Researcher: The target is a nuclear transport factor 2 family protein from Alphaproteobacteria, with this sequence: MPDAAEPDYDHLLRANLERVFNQRDGDARAAALAELYVDAPVMYEPDAIVEGRAAISAVAGALLERFGPDFVFTPDGPAVGHHGLGTLHWHAGPKDGPIAVTGADVAQITDGRIARLWVLLNPPAG

The starting design is a 63-residue minibinder: SIDVDELSELELQIYMRLASYVIRKLKNGEMEGVSPEEAAEMAPMYEHGLRKLREEREREQRQ

Predicted complex (target, then binder):
């Protein structure tokens, strides 16, 4: 019997933001990646292609360590999606400070897990 | 310290926006886990990096 139920885009993309990109504990982040991503995912940044769960984890961890313990990615509304493509807008910066960057995650979902993730950046606010 | 040559575009945008904020906190003694001696060493490094990056981005945008 075919089962073509749509994934819960809002749950998946919010969980990715909170449990991967906001997660400072490397073991917890690796566990979240194993739950939320396919076995061999790819993350596309404007100037890099990041292949594999371990590489994605390292990018997230390094960013959080570089920009301080109060740096956080915050969703800007619910994620929406259909036909295996979902998107979530976000902003990021220290919780007590300025918004440093805004953007969106665009995810290709396969079997309820993230297969490809595009990190899109808005132009810098002047 | 941060090596700006190793930063992704995402990290560069963060650095450019946050450096002034970080410099102010270092100079005011408001950075958690940083001694006054460490802050005095770090603030000029951030000021130099920020100035260099702003000049480079201004030149790139004019082309």
């Amino acid at each position: 019997m075919p089962d073509a139920a749509e994934p819960d885009y809002d749950h998946l993309l919010r969980a990715n933001l909170e449990r991967v990109f906001n997660q400072r504990d490397g073991d917890a982040r690796a566990a979240a990646l194993a739950e939320l991503y396919v076995d061999a995912p790819v993350m596309y940044e404007p100037d890099a292609i990041v292949e594999g769960r371990a590489a994605i984890s390292a990018v997230a961890g390094a960013l959080l360590e570089r920009f301080g313990p109060d740096f956080v990615f915050t969703p800007d509304g619910p994620a929406v999606g259909h036909h295996g493509l979902g998107t979530l807008h976000w902003h990021a910066g220290p919780k007590d400070g300025p918004i440093a960057v805004t953007g969106a995650d665009v995810a290709q979902i396969t079997d309820g897990r993230i297969a490809r993730l595009w990190v899109l950046l808005n132009p810098p606010a002047g | 310290s941060i090596d700006v040559d190793e930063l992704s575009e995402l990290e560069l945008q963060i650095y450019m926006r946050l450096a002034s904020y970080v410099i102010r906190k270092l100079k005011n003694g408001e950075m958690e886990g940083v001694s006054p001696e460490e802050a005095a060493e770090m603030a000029p490094m951030y000021e130099h990096g920020l100035r260099k990056l702003r000049e480079e981005r201004e030149r790139e945008q004019r082309q």

Modeller: Every structure and every effect on binding described here is computed, not measured.

Researcher: The first step is L10→V in the binder. Does this variant gain or lose affinity compared with the starting design?

Modeller: Neither; predicted affinity is about the same, so the start remains the running best. L10, in the binder's first helix, rests against the target's L63, V101 and L121. Valine is smaller but still hydrophobic, which may be enough for this patch, although its placement is uncertain.

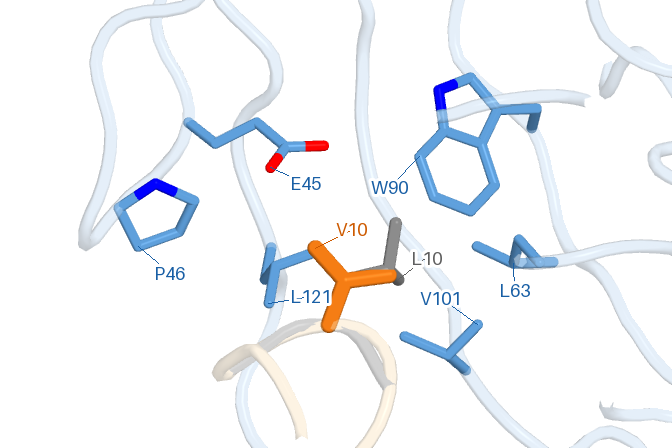
The binder's L10→V, with the old side chain in gray, the new one in orange, and target residues including L63, V101 and L121 in blue. Throughout, dashed lines are the polar contacts of just the one model drawn; the discussion ignores those that don't recur across predictions.

Researcher: Where does Y21→Q belong: stronger binder, weaker binder, or no change?

Modeller: Weaker binder, by prediction, so tyrosine stays. Farther along the first helix, Y21 lies against the target's P94, G97 and P98. Aromatic rings often pair well with proline, and a flexible, polar glutamine may be a poor substitute. The variant has no reliable structure to confirm that.

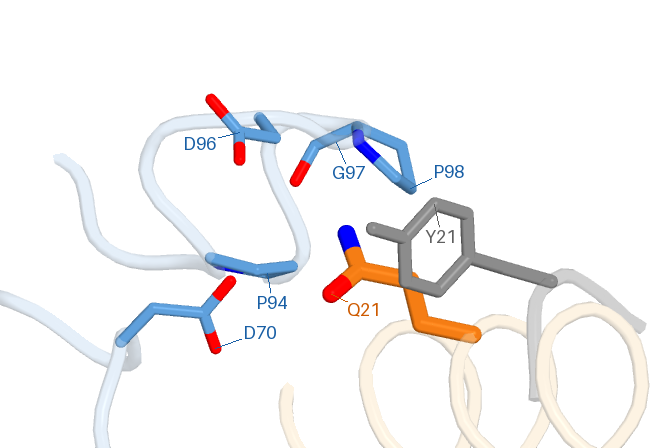
Y21→Q, overlaid on the earlier design's pose, near target P94, G97 and P98.

Researcher: What consequence does Y15→Q have for binding?

Modeller: Predicted binding becomes weaker, and the mutation is dropped. The binder's Y15, also in the first helix, contacts the target's F67. Losing that aromatic pairing is a plausible cost, but where the glutamine would sit is unclear.

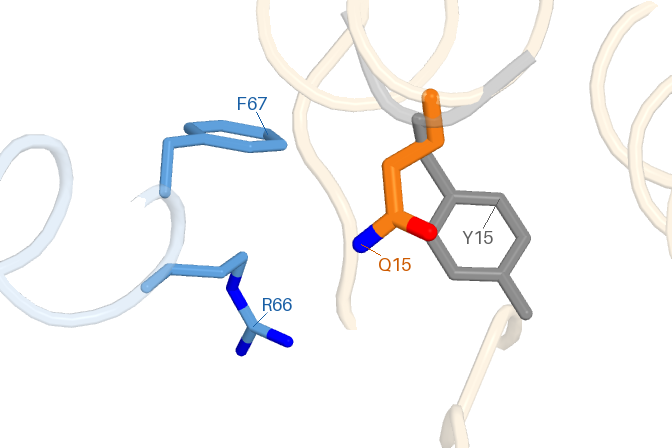
Y15→Q beside target R66 and F67.

Researcher: Does E9→I gain or lose affinity compared with the running best?

Modeller: It gains predicted affinity and becomes the running best. At the start of the first helix, E9 touches the target's P46 and makes a backbone hydrogen bond to its D47. Isoleucine preserves both and also packs against D47. Removing a negative charge beside that aspartate probably helps. The gain comes even though binder L18 loses contact with target F71, and binder Y21 with target G97.

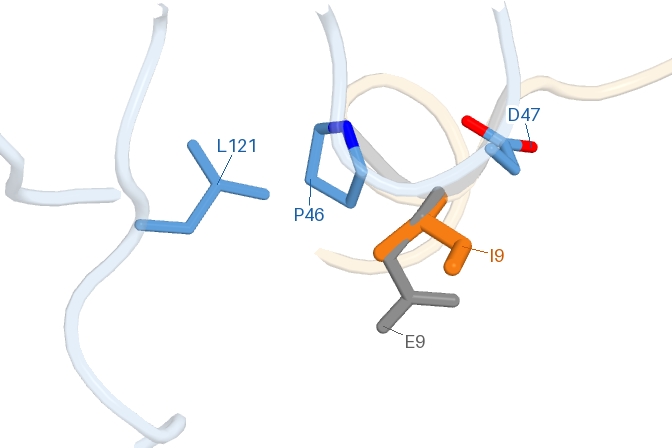
E9→I beside target P46, D47 and L121.

Researcher: With I9 in place, how would you sort S8→R: stronger, weaker, or unchanged?

Modeller: Much weaker in the prediction, so serine stays. S8 sits in the loop before the first helix and only grazes the target's E45 and D47. Arginine might seem a natural partner for those acids, but the variant cannot be placed with confidence. Serine often caps the start of a helix, so the cost may lie in the binder's own shape.

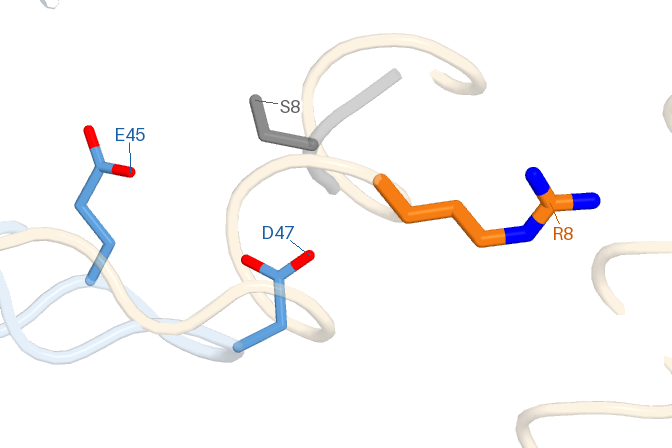
S8→R, overlaid on the earlier design's pose, near target E45 and D47.

Researcher: What does I9→A do to binding?

Modeller: Modelled binding is essentially unchanged, and the running best keeps isoleucine. Alanine retains the packing against target P46 and D47 and the backbone hydrogen bond, while binder E11 picks up contact with target L63. This suggests that the earlier gain owes more to removing glutamate than to isoleucine's bulk.

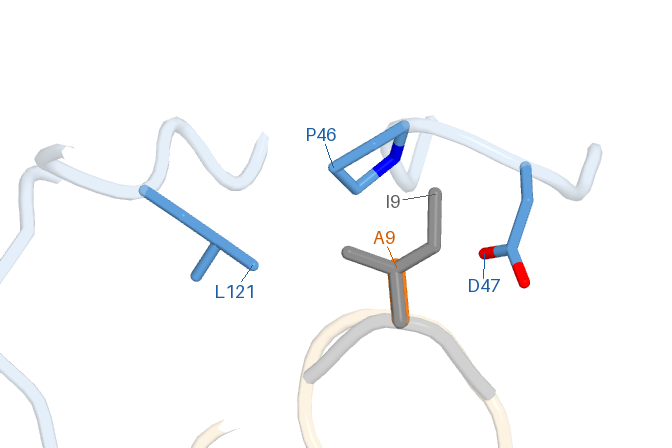
I9→A beside target P46, D47 and L121.

Researcher: Is affinity gained or lost with L10→K?

Modeller: A large loss is predicted, so leucine stays. There is no dependable pose for this variant, but lysine would bring a charge to the hydrophobic patch formed by target L63, V101 and L121. Taking a charged group out of water is costly, which could explain why lysine fares so differently from valine.

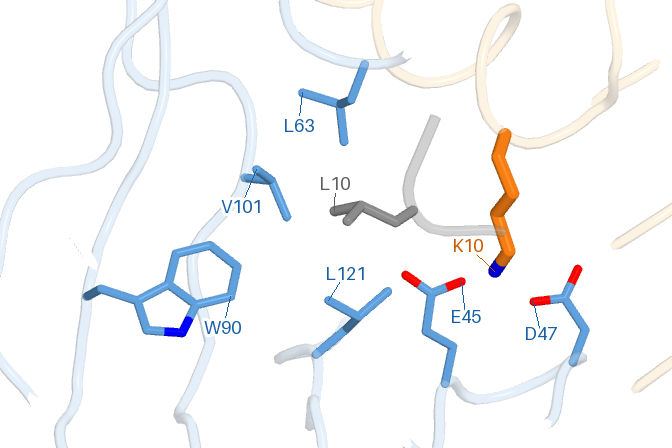
L10→K, overlaid on the earlier design's pose, with target residues including L63, V101 and L121.

Researcher: Which bin does E60→K fall into: stronger, weaker, or no change?

Modeller: A much stronger predicted binder, and the new running best. E60, in the second helix, has no stable contact with the target, and lysine only brushes the target's D47. Elsewhere, binder E11 and Y15 gain packing against target R66, and binder M16 against target P124, while binder I14 loses target L63. The charge reversal may suit the acidic surroundings or shift how the binder sits, but so light a touch does not itself explain so large an effect.

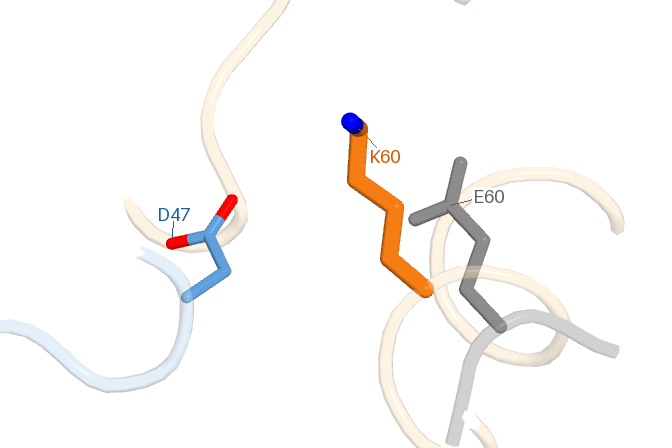
E60→K near target D47, with the old binder overlaid on the new pose.

Researcher: On the design carrying I9 and K60, how does R17→H affect binding?

Modeller: Binding is predicted to weaken, so histidine is not kept. R17, in the first helix, packs against the target's A100 and hydrogen bonds to the backbone of its I99. Histidine keeps the packing but loses the bond, perhaps leaving a bulky group with too little to offer in return.

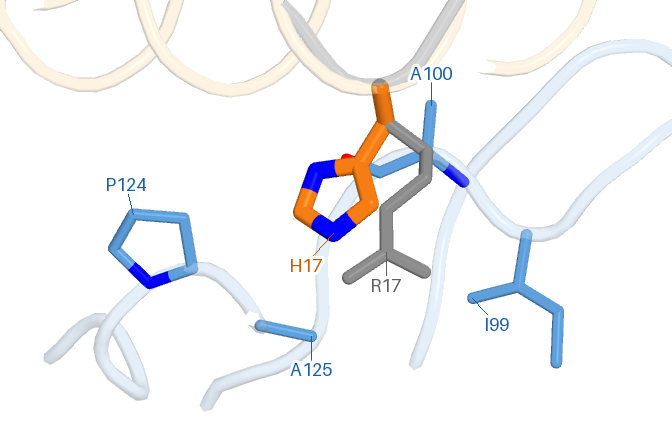
R17→H with target residues including I99 and A100.

Researcher: Does the L7→K variant gain or lose affinity?

Modeller: It loses a great deal of predicted affinity and is set aside. L7, in the loop before the first helix, leans against the target's R66. Lysine replaces that packing with a positive charge close to the arginine, so lost packing and repulsion may both contribute.

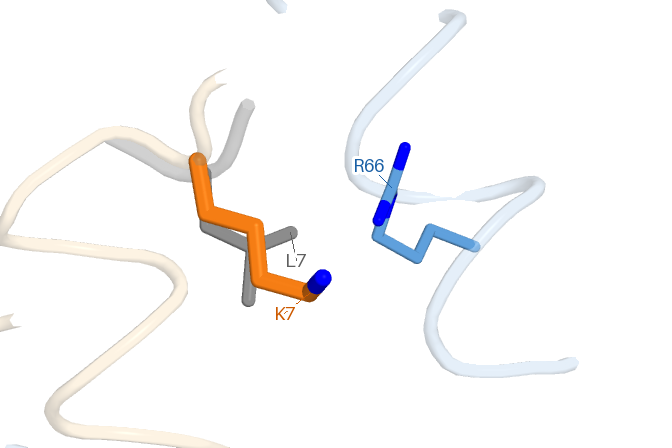
L7→K beside target R66.

Researcher: Is I9→R a stronger binder, a weaker one, or no different?

Modeller: Weaker, as modelled, so isoleucine stays. Arginine keeps the same contacts with target P46 and D47, including the backbone hydrogen bond, but forms no salt bridge, and binder M16 loses target P124. The local contacts do not explain the drop. Across glutamate, isoleucine, alanine and arginine, this position appears to prefer an uncharged side chain.

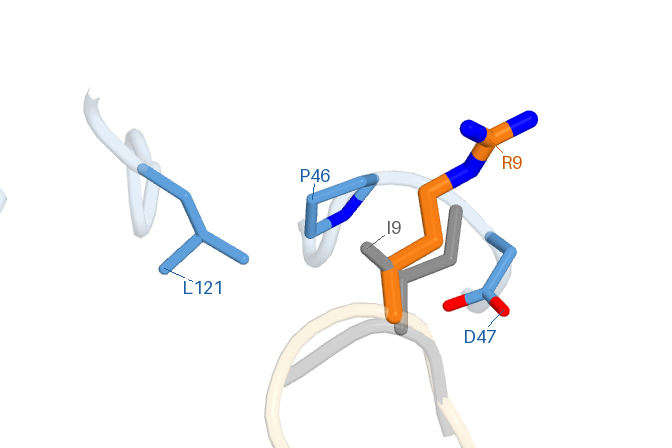
I9→R beside target P46, D47 and L121.

Researcher: What follows for binding from I14→W?

Modeller: Computed binding becomes far weaker, and the running best stands. From the first helix, I14 nestles among the target's F67, F71, A100 and V101. Tryptophan is hydrophobic too, but probably too large for that space. With the variant's pose uncertain, crowding remains an inference.

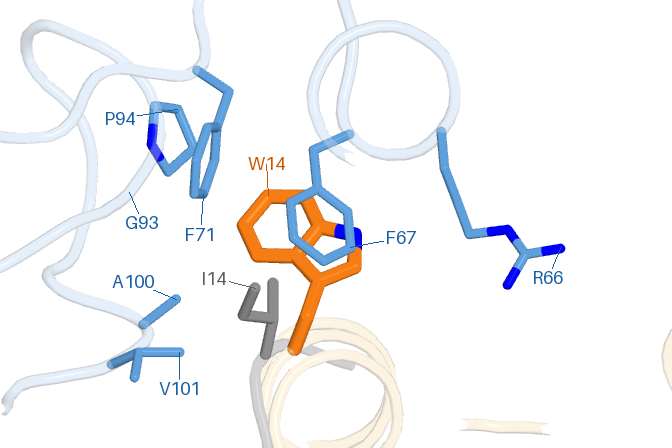
I14→W with target residues including F67, F71, A100 and V101.

Researcher: Does L7→D raise or lower affinity relative to the running best?

Modeller: It lowers predicted affinity sharply, so leucine stays. Aspartate forms a salt bridge with the target's R66 in place of leucine's packing. Since both charges fare badly here, nonpolar contact along the arginine's side chain seems to matter more than pairing with its charge.

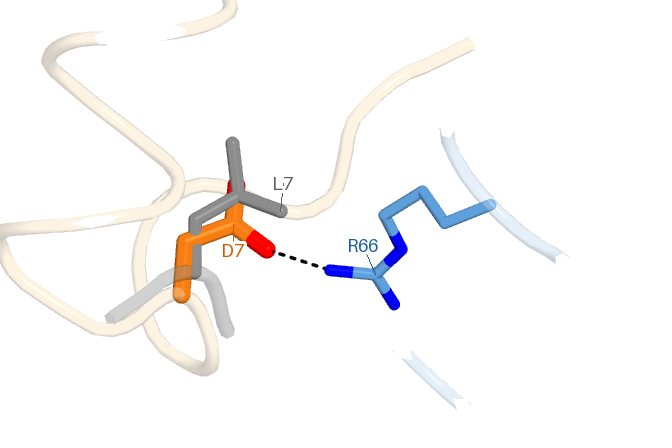
L7→D beside target R66.

Researcher: How does L10→A sort: stronger, weaker, or no change?

Modeller: Far weaker by prediction, and it is not carried forward. Alanine still reaches the target's L121 but no longer its L63 or V101, and binder M16 loses target P124. Given that valine is tolerated, alanine apparently falls below the size needed to cover this patch.

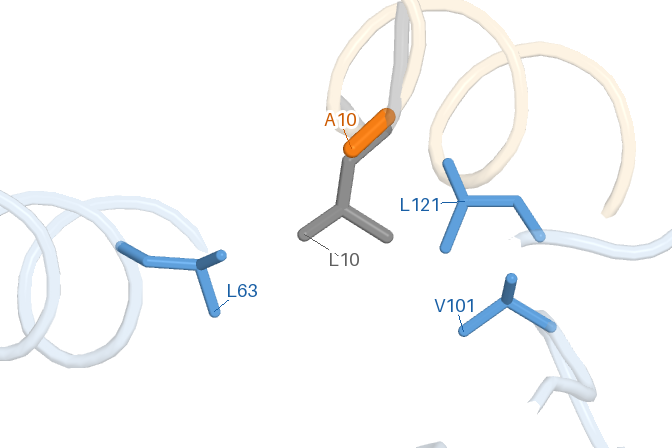
L10→A beside target L63, V101 and L121.

Researcher: What is the consequence of R57→D?

Modeller: Binding is expected to weaken, so arginine stays. R57 reaches from the second helix to the target's P124, whereas aspartate makes no lasting contact. Binder M16 also loses that proline, and binder Q13 loses its hydrogen bond to the backbone of target N122. The arginine may help hold the target's tail against the binder.

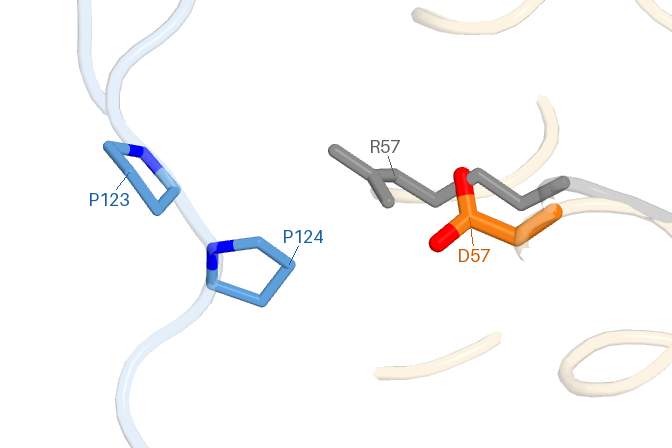
R57→D near target P123 and P124.

Researcher: Does the binder gain or lose affinity with E11→D?

Modeller: It loses affinity in the prediction, and glutamate is retained. E11, in the first helix, forms a salt bridge with target R66 and packs against target L63, R66 and F67. Aspartate keeps the bridge and the F67 contact but gives up the other packing. Glutamate's extra methylene thus seems to count, even with the charge preserved.

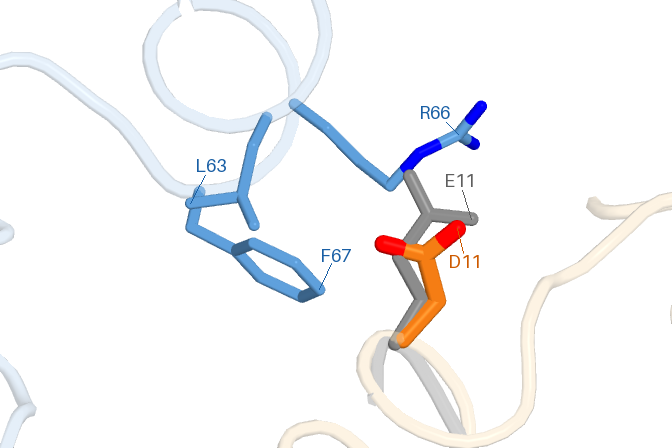
E11→D beside target L63, R66 and F67.

Researcher: Stronger, weaker, or no change for L10→D?

Modeller: Much weaker predicted binding, so the running best is unaltered. The variant's placement is unresolved, but aspartate is both short and charged, probably a poor match for leucine's partners on the target, L63, V101 and L121.

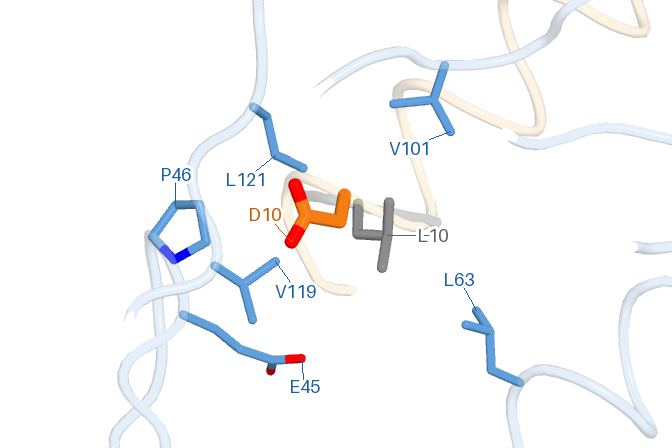
L10→D, overlaid on the earlier design's pose, with target residues including L63, V101 and L121.

Researcher: What effect does R17→G have on binding?

Modeller: Predicted binding becomes stronger, making this the running best. Glycine gives up arginine's hydrogen bond to target I99 and only skims target A100. Binder I14 also loses target A100, and binder L18 loses target P98, so the contacts do not account for the gain. Glycine usually destabilizes helices, too. Perhaps bulk here carries a cost that arginine partly repays with its hydrogen bond and histidine does not.

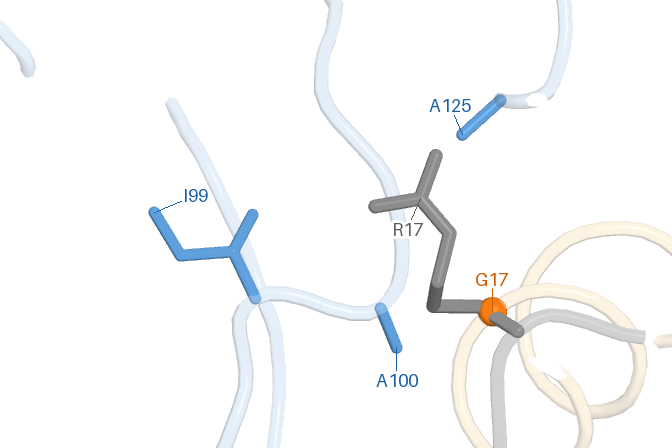
R17→G near target I99, A100 and A125.

Researcher: Which design is best overall?

Modeller: The one combining E9→I, E60→K and R17→G. It is predicted to bind far better than the start, and its interface is modelled with confidence. Its sequence is: SIDVDELSILELQIYMGLASYVIRKLKNGEMEGVSPEEAAEMAPMYEHGLRKLREERERKQRQ

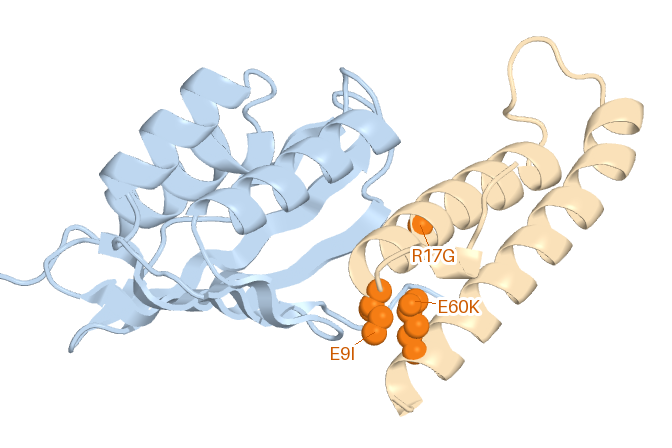
The whole final complex, with the target in pale blue, the binder in pale orange, and the side chains that differ from the start as orange spheres.

Researcher: What does this target want from a binder?

Modeller: The predictions favor a first helix that presents well-sized hydrophobic side chains to the target's L63, F67, F71, V101 and L121. Binder position 10 takes leucine or, with a less certain pose, valine, while alanine and charged residues cost a great deal. At position 14, isoleucine is much preferred to tryptophan.

Around the target's R66 and F67, they favor leucine at binder position 7 over either charge, glutamate at 11 over the shorter aspartate, and tyrosine at 15 over glutamine. Tyrosine is likewise preferred at binder position 21, against target P98. The binder's Q13, M16 and R57 meet the target's tail around P124, though only position 57 is varied, with arginine preferred to aspartate.

Near the target's D47, the favored binder has isoleucine or alanine at 9 and lysine at 60. Positive charge is no general remedy there, since arginine is disfavored at 9 and strongly disfavored in place of serine at 8. At binder position 17, glycine ranks above arginine and histidine, for reasons the contacts leave open.